# Mutating a minibinder against a JAMM-motif protein

The target was the proteasome lid subunit RPN8/RPN11 from Thermoactinomycetaceae, which contains a Jab1/MPN metalloenzyme (JAMM) motif.

Target sequence: MAIPTITIGADVIRELEAHCLREKPFEGCGILAGSGNRITRFFPIPNRDRSPHSFSFEPRAYLSTLKQVRQEQLELLGIVHSHPCTDPHPSTRDIREWHYPQLISWILSLKGDQPRLSAYYIRDGQVIPVIYLVKDGSSDRME

Starting binder sequence: MSEEEKEEELLKELIKMIRMAFEHYLKLAIQVYKQTGNIEDFIEVMDLFVDEALKLIRKYEEAIQ

Co-folded model of the target and the binder:
Amino acid sequence: MAIPTITIGADVIRELEAHCLREKPFEGCGILAGSGNRITRFFPIPNRDRSPHSFSFEPRAYLSTLKQVRQEQLELLGIVHSHPCTDPHPSTRDIREWHYPQLISWILSLKGDQPRLSAYYIRDGQVIPVIYLVKDGSSDRME
Amino acid sequence: MSEEEKEEELLKELIKMIRMAFEHYLKLAIQVYKQTGNIEDFIEVMDLFVDEALKLIRKYEEAIQ
Repeated sequence: MAIPTITIGADVIRELEAHCLREKPFEGCGILAGSGNRITRFFPIPNRDRSPHSFSFEPRAYLSTLKQVRQEQLELLGIVHSHPCTDPHPSTRDIREWHYPQLISWILSLKGDQPRLSAYYIRDGQVIPVIYLVKDGSSDRME
Repeated sequence: MSEEEKEEELLKELIKMIRMAFEHYLKLAIQVYKQTGNIEDFIEVMDLFVDEALKLIRKYEEAIQ
């Protein structure tokens, strides 16, 4: 049983990058939603920690976002946060505090000049890289 | 190998995922209720948990067919 390939819209990546850049020096965070294996929406959520080294979702904003995801008939597919100064690999804290083995953890590194986006399952303390494809709306019409 | 062993492993995973989801949503429900004083917010979060649990159960049912 092969794991279906995950896709994420280029516009979604631009949105989460813009959000996380604006939140520097703090970790930016939010959720990714879509249908099946296709991520089509990013929803930013305030980081209650207001910290460059950790995040937690502000509870009311998180609830409001989950309601919106349900209203749009979307699925919660992933959780994203940024590492303002480190590589995108999950930290010891990220691994210890991850309680969603069915969701993909997305990490955006803002280290250096070029953002780097990586995706992982985190299961039983193990970090499992996830390969994903970026969908560009202008190139989808190839037949 | 054994179909029975495969189903038992899947059931253990289902139970684990439902427990984790419950703890997560219950914590959120309590946090929001403390912030707003609105019991409807608590109920709404727990409805979201039910939706998640049902999705997990359906995935399990599909996996054992």

All structures and binding effects described here were computed, and only experiments could confirm them.

1. The first variant changed the binder's Val45 to Pro, Leu48 to Ala and Asp51 to Glu. Its predicted affinity was far lower than that of the starting design, the first incumbent. All three positions lay on the binder's second helix, where Val45 had rested against the target's Leu63, Leu48 had covered Leu66 and Arg70, and Asp51 had formed a salt bridge with Arg70. The variant could not be placed reliably on the target. Proline disrupts helices and alanine covers little surface, so either might have contributed.

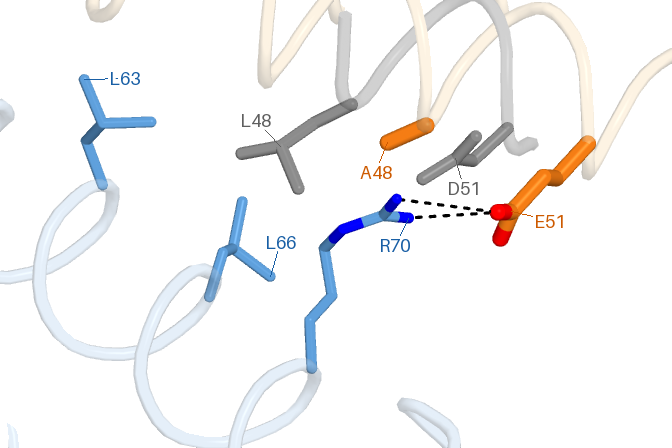
Binder mutations Leu48 to Ala and Asp51 to Glu near the target's Leu63, Leu66 and Arg70, with old side chains in gray, new ones in orange and target residues in blue. The close-ups each come from a single predicted structure, whose polar contacts are dashed; a bond that most other predictions lack is treated as absent in the text.

2. Gln35 to Ser with Asp51 to Glu was a predicted loss for binding. Gln35, on the first helix, had hydrogen-bonded to the target's Glu58 and lain against Pro59 and Arg60, whereas the short serine only grazed Glu58 and Arg60. Glu51 kept the salt bridge to Arg70. Elsewhere, the binder's Lys16, Met20 and Glu52 lost their respective links to Asp124, His99 and Gln102, suggesting a disturbance beyond the mutated sites.

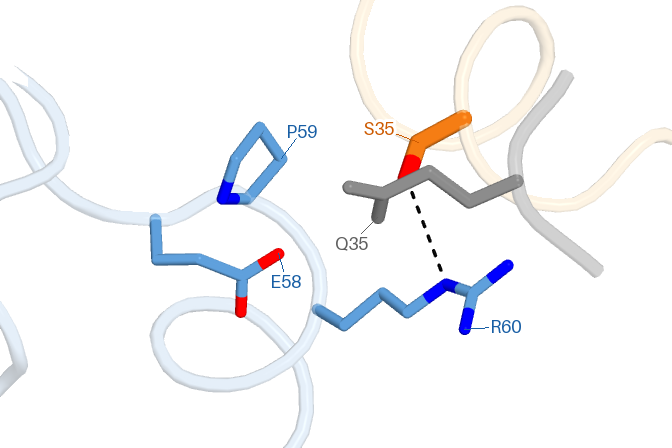
Binder mutation Gln35 to Ser beside the target's Glu58, Pro59 and Arg60.

3. With Lys16 to Tyr, Leu28 to Arg and Thr36 to Val, the binder's modelled hold on the target was much weaker. Along the first helix, Lys16 had paired with the target's Asp124, Leu28 had sat against Pro59 and Tyr62, and Thr36 had touched Arg60. No dependable pose emerged. Removing a salt bridge and putting a charge into a hydrophobic contact were both plausible causes.

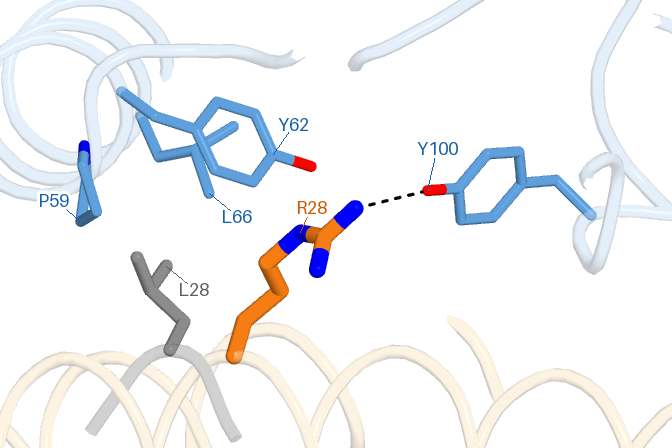
Binder mutation Leu28 to Arg among the target's Pro59, Tyr62, Leu66 and Tyr100.

4. Changing Lys16 to Ser, Leu28 to Thr and Glu52 to Arg gave a computed affinity far below the incumbent's. Again the binding arrangement was uncertain. Serine could not supply a positive charge for the target's Asp124, and threonine offered Pro59 and Tyr62 less nonpolar surface than leucine. Arg52 also reversed the charge of a second-helix residue that had hydrogen-bonded to the target's Gln102.

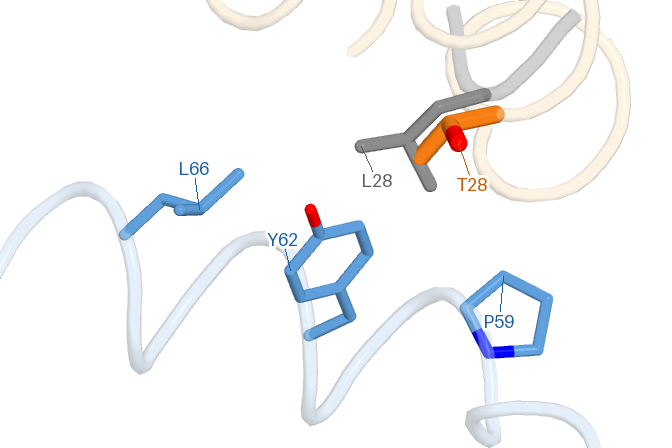
Binder mutation Leu28 to Thr near the target's Pro59, Tyr62 and Leu66.

5. Together, His24 to Leu, Gln35 to Leu and Leu48 to Glu were a large predicted loss. His24, on the first helix, had both packed against and hydrogen-bonded to the target's Tyr62 and Tyr100. Leucine side chains could make neither those bonds nor the one from Gln35 to Glu58, while Glu48 put a charge where the target presented Leu66. With no trustworthy pose, these explanations remained conjecture.

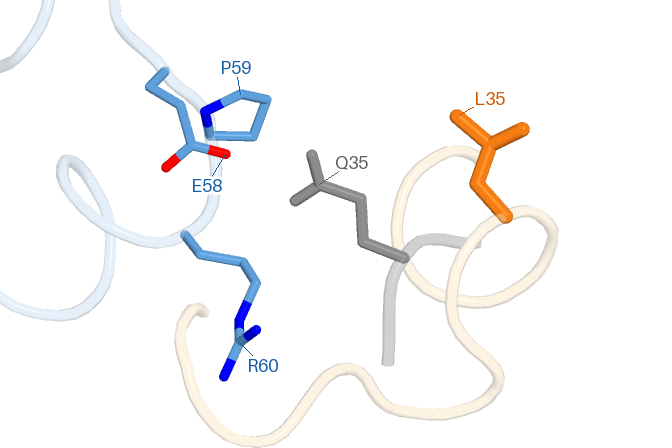
Binder mutation Gln35 to Leu beside the target's Glu58, Pro59 and Arg60, with the variant laid onto the earlier design's pose.

6. In the variant with Met20 to Ile and Leu28 to Ile, the predicted grip was much weaker. On the first helix, Ile20 still met the target's His99 and Pro101, as methionine had. Ile28 kept Tyr62 but lost Pro59. Isoleucine branches closer to the backbone than leucine and may have fitted less well, though so modest a contact change hardly explained the size of the drop.

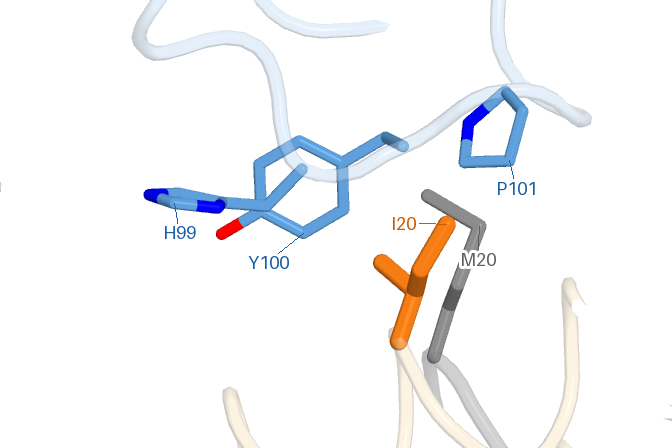
Binder mutation Met20 to Ile against the target's His99, Tyr100 and Pro101.

7. The variant combining Gln31 to Phe, Asp47 to Glu and Glu52 to Pro had a far lower predicted affinity than the incumbent. Gln31, on the first helix, had leaned on the target's Pro59. On the second, Asp47 had made a hydrogen bond involving backbone with Arg70, and Glu52 had bonded to Gln102. No pose was convincing. Another proline within a helix was a reasonable suspect, but its effect was not isolated.

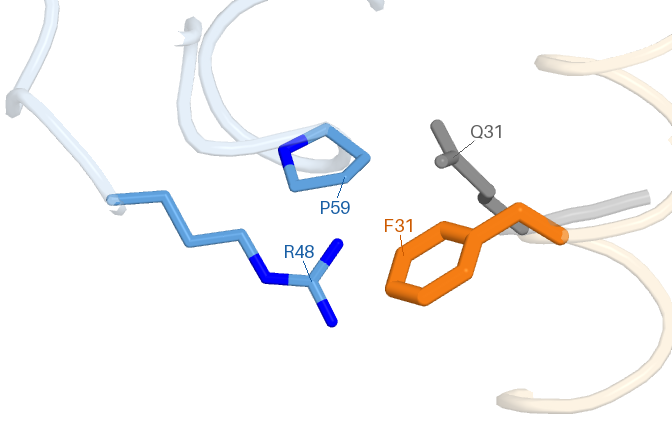
Binder mutation Gln31 to Phe near the target's Arg48 and Pro59.

8. Ser2 to Thr, Gln35 to Met and Leu48 to Ala amounted to a computed loss for binding. Position 2, in a loop, made no lasting target contact with either residue. Met35 stayed against the target's Pro59 and Arg60 without the bond to Glu58, while Ala48 left Leu66 and only brushed Arg70. The binder gained contacts with Pro101, Lys67 and Leu63, but its Leu28 and Val32 slipped off Pro59, and Thr36 left Arg60. Shrinking residue 48 may have allowed the helices to settle differently.

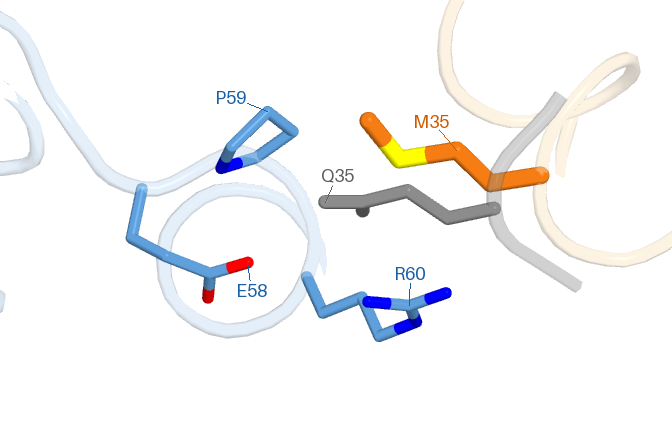
Binder mutation Gln35 to Met beside the target's Glu58, Pro59 and Arg60.

9. With Lys6 to Tyr and Glu44 to Asp, the modelled hold was stronger, and this variant became the incumbent. Position 6, early in the first helix, had no persistent target contact before or after. On the second helix, Asp44 preserved the salt bridge to the target's Lys67, though without glutamate's packing against it. A shorter acid has less flexibility to surrender on binding, which might have helped, but the contacts did not explain the gain.

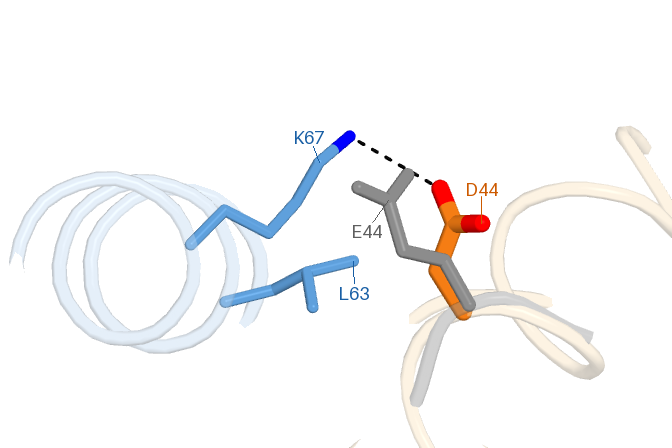
Binder mutation Glu44 to Asp near the target's Leu63 and Lys67.

10. After Gln31 to Val and Asp51 to Trp, predicted affinity was far lower than that of the new incumbent. Val31 still touched the target's Pro59, but Trp51 gave up the salt bridge to Arg70 and found no steady partner. The binder's Gln35 also lost its bond to Glu58. Removing an acid that had complemented the arginine probably contributed, although the valine could not be cleared.

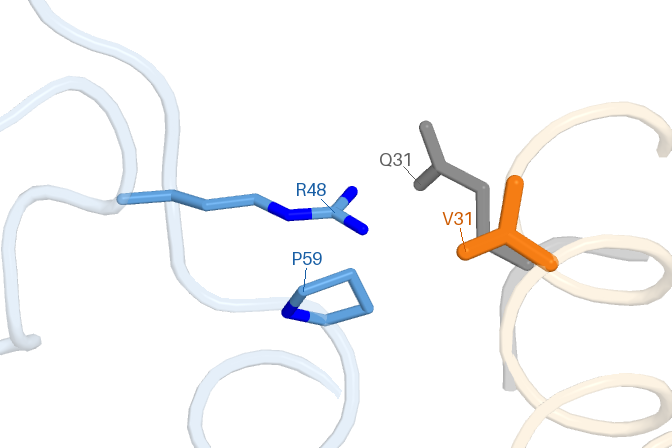
Binder mutation Gln31 to Val near the target's Arg48 and Pro59.

11. Leu28 to Tyr with Leu48 to Asn was a large modelled loss. Tyr28 kept the target's Pro59 and Tyr62, and also reached Phe57, packing against it and hydrogen-bonding to its backbone. The polar Asn48 kept Leu66 but lost Arg70. Either the tyrosine fitted less well than its new contacts implied, or the poorer nonpolar coverage at position 48 outweighed them.

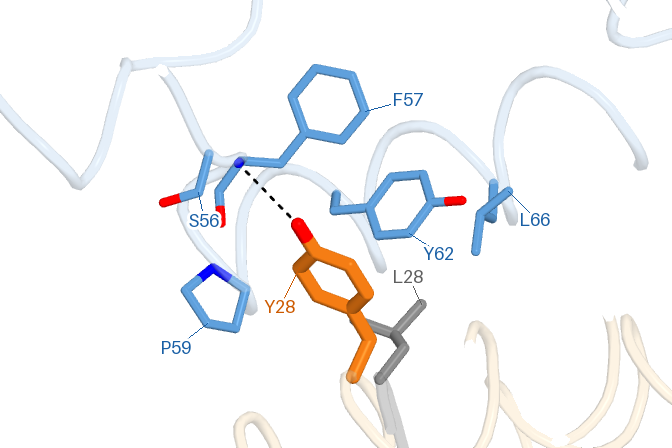
Binder mutation Leu28 to Tyr among the target's Ser56, Phe57, Pro59, Tyr62 and Leu66.

12. With His24 to Gln, Tyr25 to His and Leu48 to Phe, the predicted hold was stronger, and all three mutations passed into the new incumbent. Phe48 kept the target's Leu66 and Arg70 and extended to Leu63 and Lys67. Its broad ring plausibly suited this helix face, made of leucines and the hydrocarbon stems of basic side chains. Gln24 gave up Tyr62, retained its packing and hydrogen bond with Tyr100, and reached His99. Next to it, Tyr25 had only skimmed Leu66, and His25 made no lasting contact. The binder's Met17 also gained Pro101. The phenylalanine offered the readiest explanation, but no variant tested it alone.

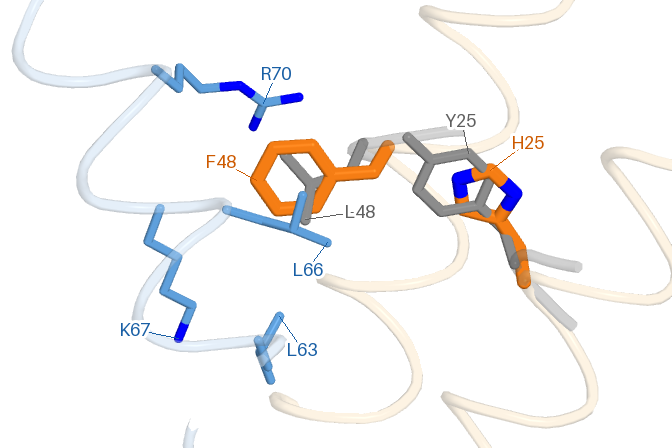
Binder mutations Leu48 to Phe and Tyr25 to His near the target's Leu63, Leu66, Lys67 and Arg70.

13. The variant with Met20 to Leu, Gln31 to Glu and Gln35 to Met had about the same computed affinity as the incumbent, which stayed in place. Leu20 kept the target's Pro101 but lost His99. Glu31 remained on Pro59 and added a salt bridge to the target's Arg48. Met35 packed against Pro59 and Arg60 but forfeited hydrogen bonds to Glu58 and the Arg60 backbone, and the binder's Val32 left Leu63. The new charge pair may have offset these losses, or each change may have mattered little.

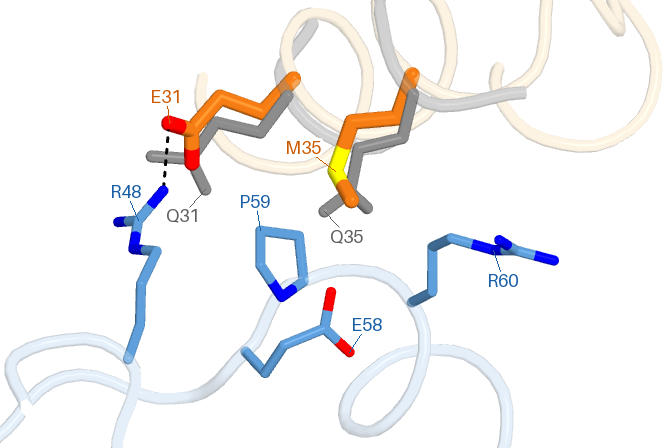
Binder mutations Gln35 to Met and Gln31 to Glu near the target's Arg48, Glu58, Pro59 and Arg60.

14. Asp47 to Gln, Phe48 to His and Lys59 to Glu were together a large predicted loss. In the incumbent, Asp47 had formed a salt bridge with the target's Arg70, while Lys59, further along the second helix, had no regular partner. The variant had no reliable pose. Histidine kept a ring at position 48, but a smaller, more polar one, which probably suited the target's Leu63 and Leu66 poorly.

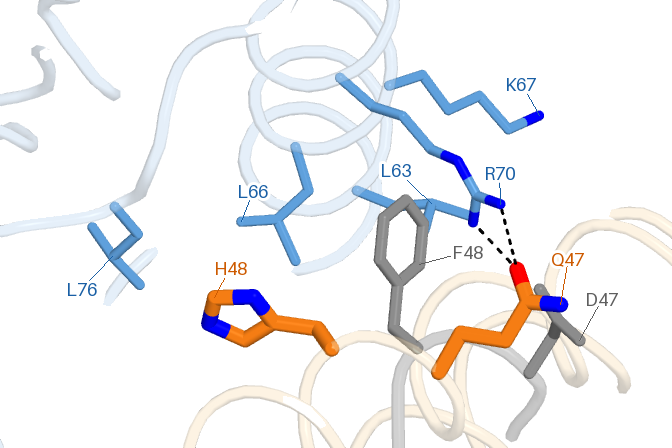
Binder mutations Phe48 to His and Asp47 to Gln near the target's Leu63, Leu66, Lys67, Arg70 and Leu76.

15. With Ser2 to Thr and Met17 to Ala, the modelled hold was essentially unchanged, and the incumbent remained. Position 2 again made no steady contact. Met17, on the first helix, had lain across the target's Pro101 and Gln102, whereas alanine scarcely reached Gln102. That packing therefore seemed to contribute little.

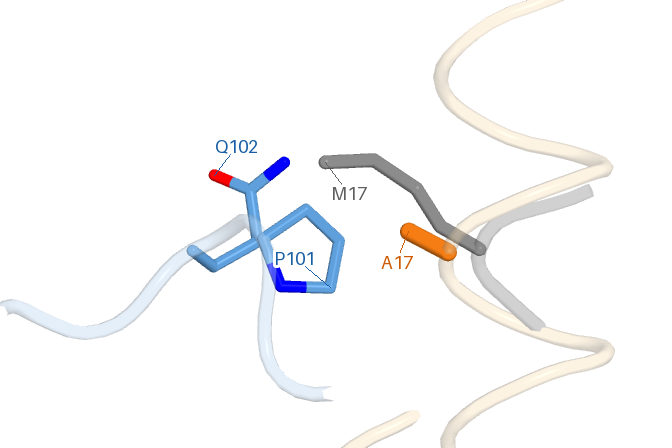
Binder mutation Met17 to Ala beside the target's Pro101 and Gln102.

16. Met20 to Leu with Asp47 to Ser left predicted affinity about level with the incumbent's, and neither mutation was kept. Leu20 again held the target's Pro101 without His99. Ser47 replaced the salt bridge to Arg70 with hydrogen bonding to the same residue, partly through backbone. A charge at position 47 thus appeared dispensable, perhaps because the binder's Asp51 was still available to the arginine.

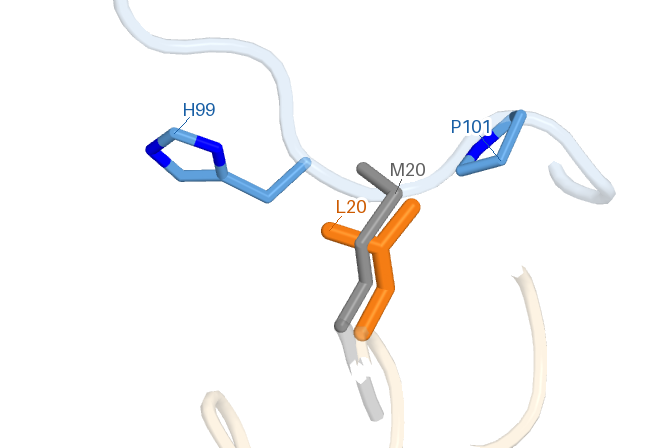
Binder mutation Met20 to Leu near the target's His99 and Pro101.

The best design overall was variant 12, which was predicted to bind better than the start and had a confidently modelled interface. It carried Lys6 to Tyr, His24 to Gln, Tyr25 to His, Glu44 to Asp and Leu48 to Phe.

Final binder sequence: MSEEEYEEELLKELIKMIRMAFEQHLKLAIQVYKQTGNIEDFIDVMDFFVDEALKLIRKYEEAIQ

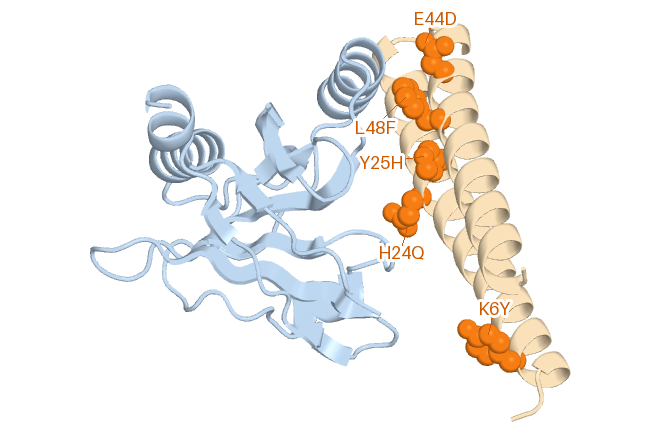
The whole final complex, with the target in pale blue, the binder in pale orange and side chains that differ from the start as orange spheres.

The predictions favored a binder that covered the target's helix from Pro59 to Arg70 with well-fitted nonpolar side chains. That meant a large hydrophobic residue at binder position 48, with phenylalanine in the best design, and leucine at 28 against Pro59 and Tyr62. Val32 and Val45 added packing on Leu63. Every variant that replaced Leu28, or made position 48 small or polar, fared worse, although each also carried other mutations.

Around this patch, the predictions favored aspartates at binder positions 44 and 51, facing the target's Lys67 and Arg70. The best design also used Lys16 to pair with Asp124, Gln24 to hydrogen-bond to Tyr100, and Gln35 to reach Glu58 and Arg60. There appeared to be room for alanine at 17, leucine at 20, serine at 47, and glutamate at 31 combined with methionine at 35. The choices to avoid, as far as these combined mutations could show, were prolines in the second helix, charged or polar groups in the hydrophobic patch, and the loss of the charge partners at positions 16 and 51.